The target is a DUF1553 domain-containing protein from Planctomycetia, and the sequence used here may be just one domain of it. The binder is a 93-residue minibinder. Every structure and outcome below comes from computation; nothing has been measured in a lab.

Target sequence: MLNSSEVQGKIADGNGRSGKFANDKDRPTDAKIKELYRWVYSREPDAEEMKIALAHVEKHKDTPKLAYEDIIWALINSKEFLFNH

Starting design: QEEEEEEEIEDRIIEDFLKYMLNVAKTIDENADGDDKIKMMVRRIIFLILIAQIKFRAFRRNNNKKKTKKSTDKIKKLMKKLIKKIRKLLKKQ

Backbone model:
Amino acid sequence: MLNSSEVQGKIADGNGRSGKFANDKDRPTDAKIKELYRWVYSREPDAEEMKIALAHVEKHKDTPKLAYEDIIWALINSKEFLFNH
Amino acid sequence: QEEEEEEEIEDRIIEDFLKYMLNVAKTIDENADGDDKIKMMVRRIIFLILIAQIKFRAFRRNNNKKKTKKSTDKIKKLMKKLIKKIRKLLKKQ
Repeated sequence: MLNSSEVQGKIADGNGRSGKFANDKDRPTDAKIKELYRWVYSREPDAEEMKIALAHVEKHKDTPKLAYEDIIWALINSKEFLFNH
Repeated sequence: QEEEEEEEIEDRIIEDFLKYMLNVAKTIDENADGDDKIKMMVRRIIFLILIAQIKFRAFRRNNNKKKTKKSTDKIKKLMKKLIKKIRKLLKKQ
């Protein structure tokens, strides 16, 4: 999974998003998480997914770029596992 | 009825595996104080497992819980990769 060129390419595309999200002080964290889900999963997170993602960003608020990179990594690596319907 | 019981047993095995892997990952996190590289990777694995648990429980509850071989194979592939990642972290200790 991590060694696939497809997965690595999607993670690299996400790195620009994580930096922009960390620097964007105008949008709330939940809106940023929704954008990541739409980008990777073509859907918004449900309430349980949002709760876990918000808690992760808050726990790592001193390194927000890395926190969003963690979320991107997990979404991409779980895309084949998740039941989209 | 036999087919339905087999699917329920498989679902419980998958859920128990995810719970077990979460506990192992949490133990690695507790024992990795002072190793920033291990802490970073294990936090990503913990987050991945939490997402997988939520989606699998939702899948079990949904009216669209009819499984395909493709869905089951994806879960097994993820489980194998989780084992490989955790083994690698344990060797670095």

In the starting model, helix 2 of the binder lies along the target and helix 3 adds contacts at one edge. The binder's F47 fills a pocket lined by the target's I52, A53, H56, I71 and A74. Beside it, R43 and R44 form salt bridges with the target's D70, and R43 also hydrogen-bonds to H60. L48 rests on W73 and S78, while I54 covers E48, E49 and I52. K55 packs against L82 but sits near R43 of the target, a like charge. Further along, F59 and I75 meet F83, L78 meets F81, and K85 reaches L2.

## I51F/K85T

Q: On helix 2, the binder's I51 only grazes the target's Y37, Y41 and S78. On helix 3, K85 packs against L2. Does I51F/K85T make this binder a better binder?

A: No, it's predicted to be about the same, so the starting design remains the current lead. F51 now packs on E49 and A74, but T85 has no steady contact and F59 lets go of F83. Gains and losses may simply offset each other.

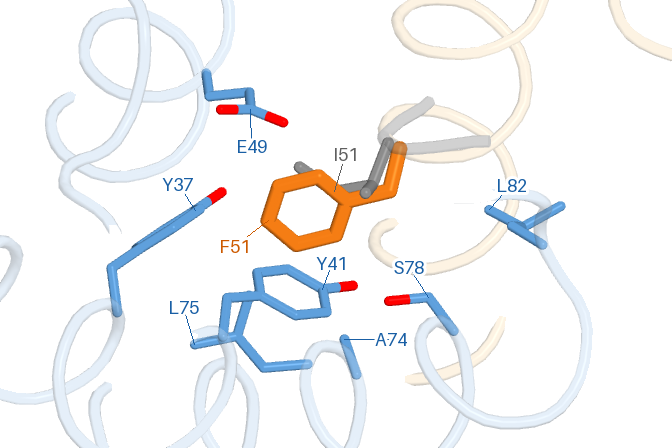
I51F beside the target's Y37, Y41, E49 and A74, with the old side chain in gray, the new one in orange and the target's residues in blue. In every panel, a dashed line is a polar contact in that particular model; the text goes by what most predictions agree on, which may be fewer bonds.

## L48S/F59A

Q: Both residues are on helix 2. L48 packs on the target's W73 and S78, and F59 packs on F83. Does L48S/F59A compromise recognition of the target?

A: Yes, recognition is predicted to be compromised, and the current lead stays. The model offers no dependable placement for this variant, so there are no new contacts to read. Both changes trade a greasy side chain for a smaller one, which probably weakens the hydrophobic contact, but the pair can't be split.

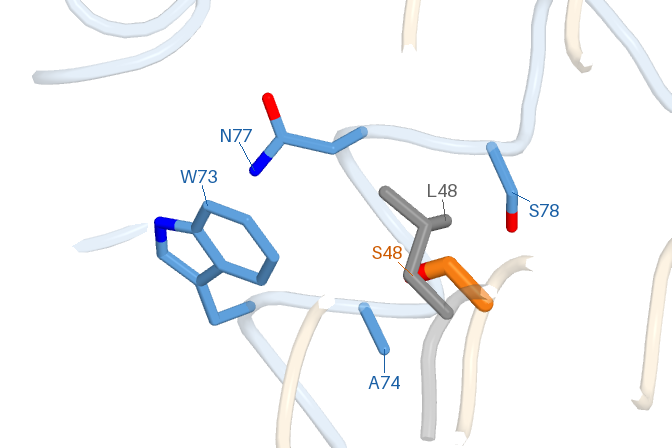
L48S, laid onto the earlier design's pose, near the target's W73, A74, N77 and S78.

## R57K/K74N

Q: R57, on helix 2, has no steady contact with the target. K74, on helix 3, brushes E80 and F81. Does R57K/K74N help or hurt?

A: It helps, according to the prediction, and the variant becomes the current lead. K57 still touches nothing steadily, while the side chain of N74 hydrogen-bonds to the backbone of the target's E80. K55 also picks up F81, though F59 loses F83. The new hydrogen bond is a plausible reason for the gain.

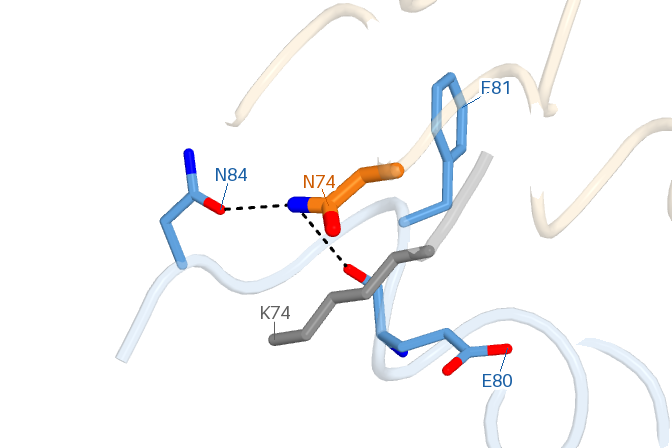
K74N near the target's E80, F81 and N84.

## R43L/I54V

Q: On helix 2, R43 packs on the target's H60 and D70 and forms a salt bridge with D70. I54 packs on E48 and I52. Is R43L/I54V expected to be affinity-enhancing or affinity-reducing?

A: It's expected to be reducing, by a large margin, so the current lead is kept. The model finds no reliable pose. Leucine has no charge to pair with D70, which is a likely part of the problem, but I54V changed too and its share is unknown.

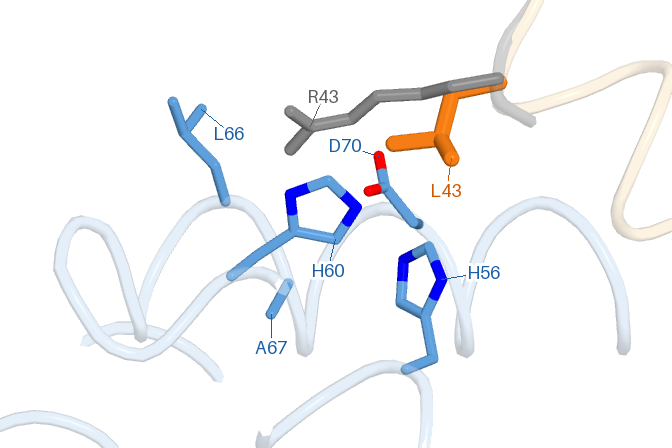
R43L, laid onto the earlier design's pose, near the target's H56, H60, L66, A67 and D70.

## F56K/L78A

Q: F56, on helix 2, lightly touches the target's F81. L78, on helix 3, packs squarely on that same residue. Does F56K/L78A make this binder a better binder?

A: No, a much worse one by prediction, and the current lead holds. Again the variant has no trustworthy pose. Both changes take hydrophobic surface away from the neighborhood of F81, which may be why, though neither can be blamed alone.

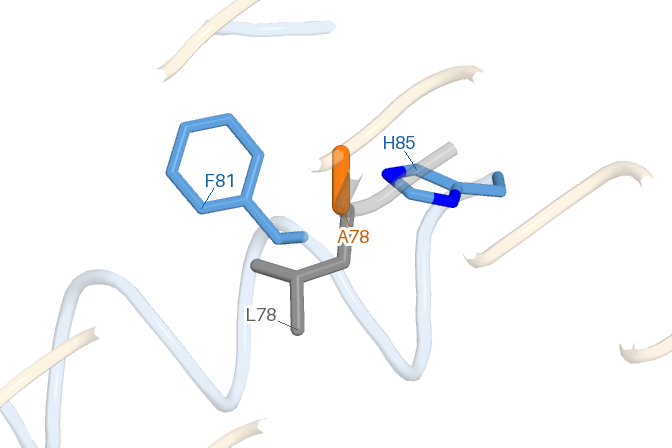
L78A near the target's F81 and H85.

## I51L/K77A

Q: In the current lead, I51 packs on the target's L82, and K77 on helix 3 grazes E80. Does I51L/K77A compromise recognition of the target?

A: No, recognition is predicted to improve, and both changes are carried forward. L51 keeps L82 and adds E49, while A77 has no steady contact. N74 now packs on F81 as well. The broader reach of L51 may contribute, but K77A could matter too.

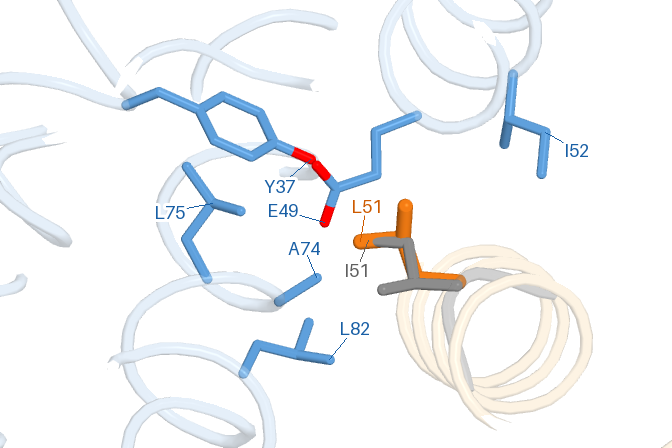
I51L near the target's Y37, E49, I52, A74, L75 and L82.

## I54A/L82S

Q: I54 packs on the target's E48 and I52. The binder's own L82, on helix 3, has no steady contact. Does I54A/L82S help or hurt?

A: It hurts, the model predicts, so the current lead stands. A54 only skims E48, E49 and I52, and S82 still touches nothing steadily. Elsewhere, R43 loses its hydrogen bond to H60 and L51 loses L82 of the target. Alanine is probably too small to cover what isoleucine covered.

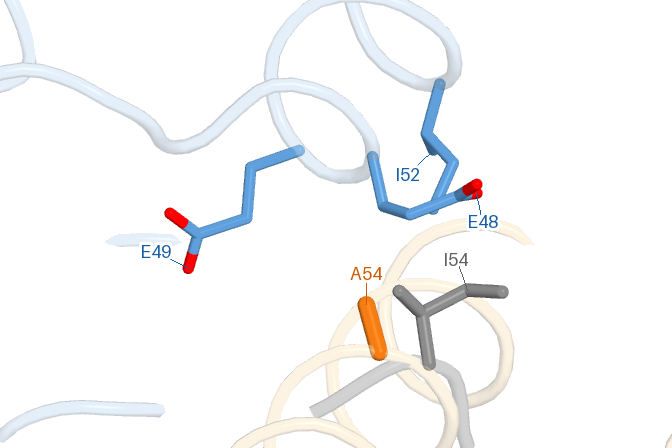
I54A near the target's E48, E49 and I52.

## Q1S/K55I

Q: Q1, in a loop, has no steady contact. K55, on helix 2, forms a salt bridge with the target's D46 and packs on E49, F81 and L82, yet sits close to the target's positively charged R43. Is Q1S/K55I expected to be affinity-enhancing or affinity-reducing?

A: It's expected to be enhancing, and this variant takes over as the current lead. I55 gives up the salt bridge and keeps only L82, while A77 and K81 now pack on F81. One likely reason is that isoleucine removes the clash of like charges and suits a greasy neighbor.

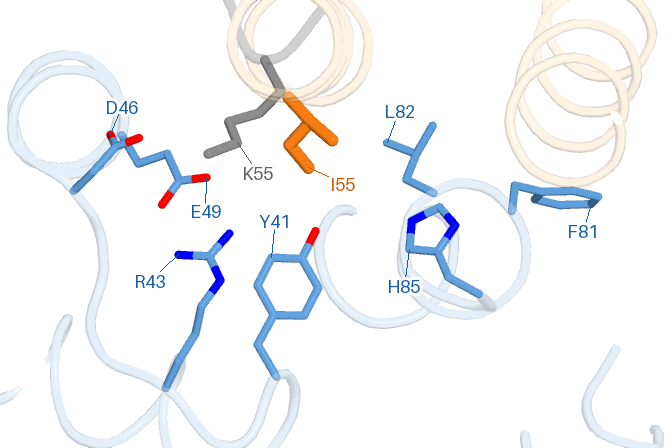
K55I near the target's Y41, R43, D46, E49, F81, L82 and H85.

## D29A/R44P

Q: D29, on helix 1, barely meets the target's K59. R44, on helix 2, packs on D70 and W73 and forms a salt bridge with D70. Does D29A/R44P make this binder a better binder?

A: No, a worse one is predicted, and the current lead remains. P44 still packs on D70 and W73, but the salt bridge is gone; A29 has no steady contact. Losing the charge pairing with D70 is the likeliest cause.

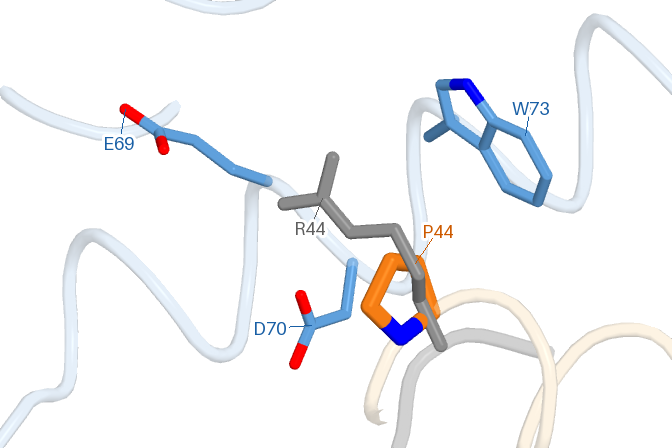
R44P near the target's E69, D70 and W73.

## I45L/F47V

Q: On helix 2, I45 packs on the target's W73, and F47 packs on I52, A53, H56, I71 and A74. Does I45L/F47V compromise recognition of the target?

A: Yes, recognition is predicted to be badly compromised, and the current lead is unchanged. V47 reaches only H56 and A74, and L45 merely grazes W73. Valine is much smaller than phenylalanine, so it probably leaves the pocket underfilled, though I45L may add to the damage.

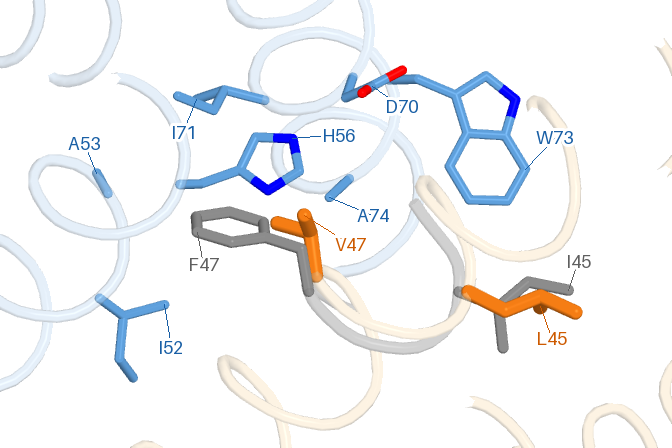
I45L and F47V near the target's I52, A53, H56, D70, I71, W73 and A74.

## L50Q/A52L

Q: Both positions are on helix 2. L50 lightly touches the target's I52, and A52 has no steady contact. Does L50Q/A52L help or hurt?

A: It helps, by prediction, and the pair joins the current lead. Q50 touches I52 as lightly as before, while L52 now packs on the target's L82. N74 hydrogen-bonds to the backbone of F81, and the binder's L82 reaches L2, though K81 loses its hydrogen bond to N77. The added hydrophobic contact from L52 is a reasonable explanation.

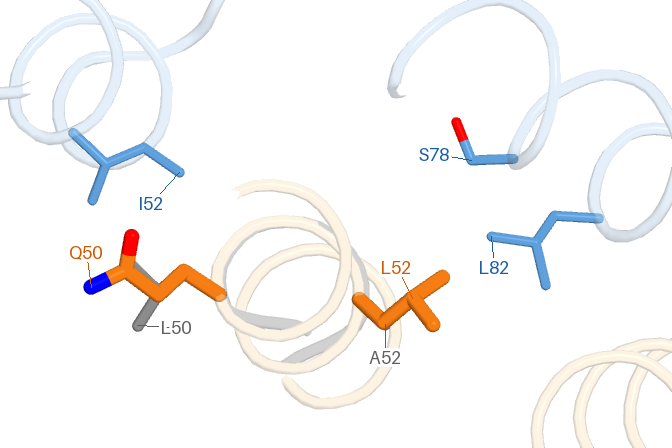
L50Q and A52L near the target's I52, S78 and L82.

## R44S/F59L

Q: R44 packs on the target's D70 and W73 and holds a salt bridge with D70. F59 just touches L82. Is R44S/F59L expected to be affinity-enhancing or affinity-reducing?

A: It's expected to be reducing, and strongly, so the current lead stays put. S44 still packs on D70 and W73 but cannot form the salt bridge, and L59 has no steady contact. As with R44P, the missing charge pairing is the likely culprit, with F59L a possible accomplice.

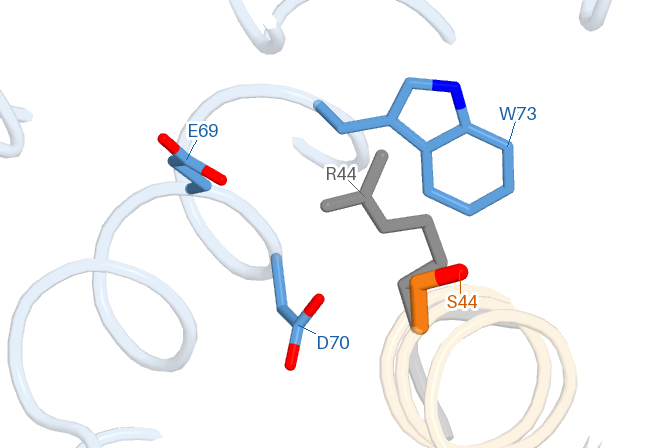
R44S near the target's E69, D70 and W73.

## K70R/S71L

Q: On helix 3, K70 grazes the target's N84 and S71 grazes L82. Does K70R/S71L make this binder a better binder?

A: No, a worse one, the model predicts, and the current lead survives. Oddly, both new residues touch more: R70 packs on H85 and L71 on L82. The contacts don't explain this result.

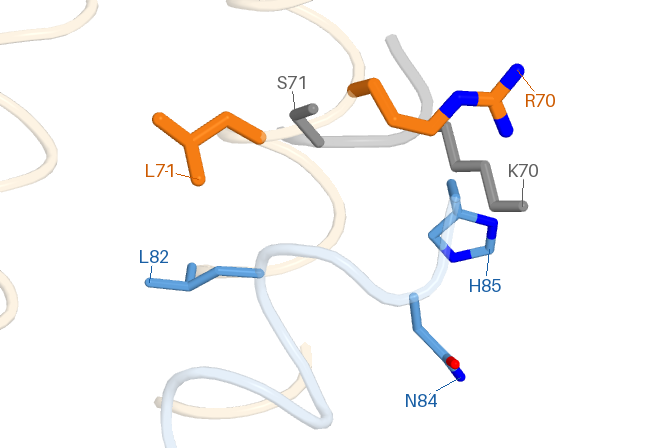
K70R and S71L near the target's L82, N84 and H85.

## F47V/S71L

Q: F47 again packs on the target's I52, A53, H56, I71 and A74, and S71 brushes L82. Does F47V/S71L compromise recognition of the target?

A: Yes, recognition is predicted to suffer, and the current lead is retained. V47 keeps only H56 and A74, while L71 packs on L82. R43 gains H56 and L48 gains N77, but that isn't enough. The smaller side chain at 47 is a likely reason, although S71L has now appeared in two weaker variants.

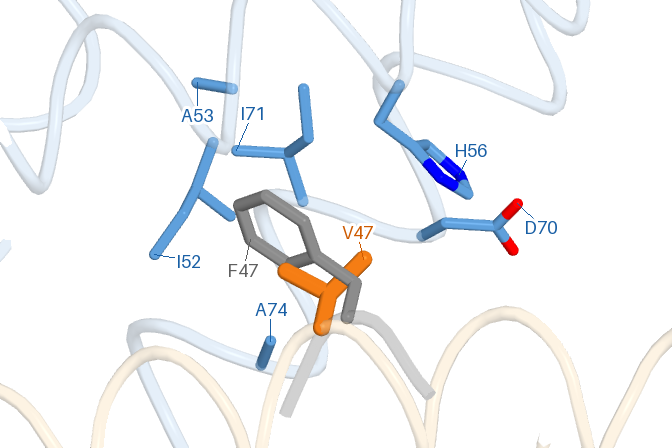
F47V near the target's I52, A53, H56, D70, I71 and A74.

## E8A/K85T

Q: Neither E8, on helix 1, nor K85, on helix 3, has a steady contact in the current lead. Does E8A/K85T help or hurt?

A: It hurts, by prediction, and the current lead stays. A8 and T85 touch nothing steadily either. The one recorded loss is the binder's L82 letting go of L2, and why that happens isn't clear from the contacts.

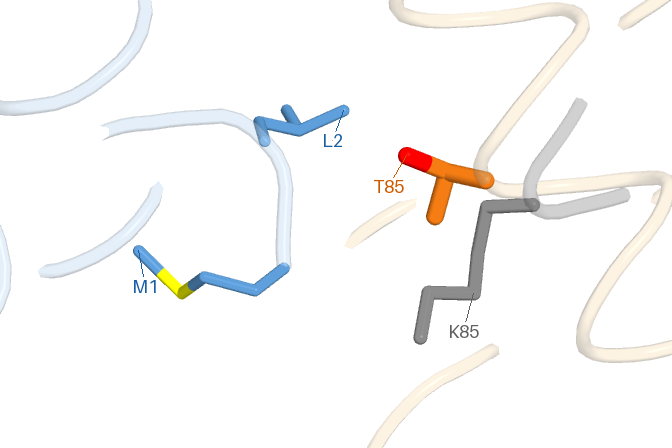
K85T near the target's M1 and L2.

## L51F/N74K

Q: L51, on helix 2, packs on the target's E49, A74 and L75. N74, on helix 3, packs on F81 and hydrogen-bonds to its backbone. Is L51F/N74K expected to be affinity-enhancing or affinity-reducing?

A: It's expected to be reducing, by a wide margin, so the current lead is not replaced. F51 shifts to Y37, Y41, L75 and S78, losing E49 and A74. K74 still packs on F81 but lacks the hydrogen bond, a loss that may explain part of the drop.

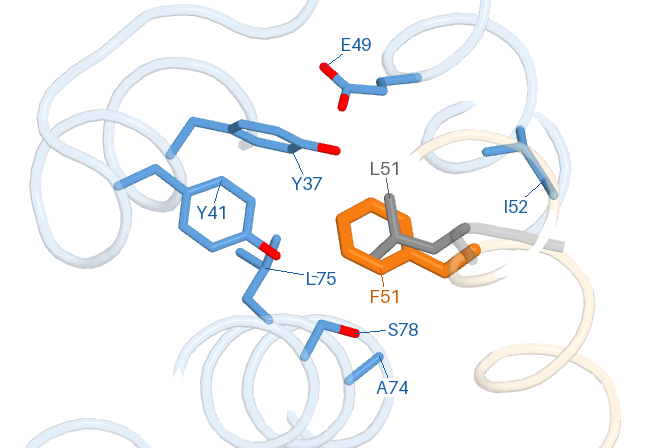
L51F near the target's Y37, Y41, E49, I52, A74, L75 and S78.

## The final design

The best design overall is the lead set by L50Q/A52L, which also carries R57K/K74N, I51L/K77A and Q1S/K55I. It is predicted to be far better than the start.

Final design: SEEEEEEEIEDRIIEDFLKYMLNVAKTIDENADGDDKIKMMVRRIIFLIQLLQIIFKAFRRNNNKKKTKKSTDNIKALMKKLIKKIRKLLKKQ

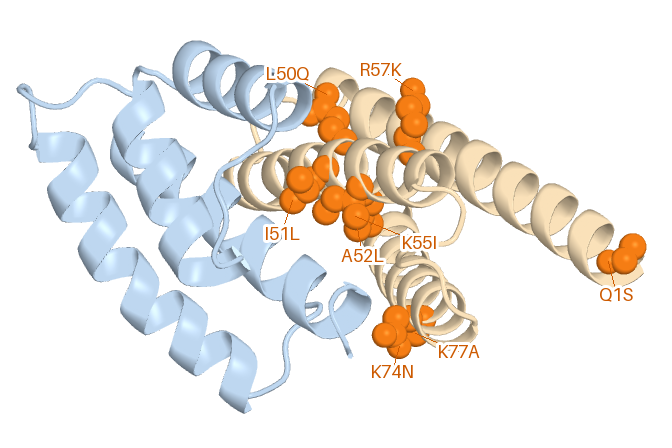
The whole final complex, with the target in pale blue, the binder in pale orange and the side chains that differ from the start as orange spheres.

## What this target wants from a binder

The predictions favor a helix 2 that is greasy in the middle and positively charged where it meets D70. Position 47 wants a large aromatic side chain for the pocket around I52, A53, H56, I71 and A74; valine does worse both times. Position 44 wants arginine, since proline and serine both lose the salt bridge with D70. Arginine at 43 also looks valuable, but its only test came alongside I54V.

Position 54 favors isoleucine over smaller valine or alanine, and leucine seems the safer choice at 48 and 78. Around the target's L82, hydrophobic residues at 52 and 55 look better than alanine and lysine, the latter sitting too near the target's R43. Leucine is the best choice seen at 51, and asparagine at 74 can hydrogen-bond to the target's backbone near F81.

What to avoid is shrinking the hydrophobic core of the interface or removing the charge that answers D70. More contact isn't always better, either: leucine at 71 gains L82, yet both variants carrying it fall short. Because changes came in pairs, each of these lessons is a strong hint rather than a proof.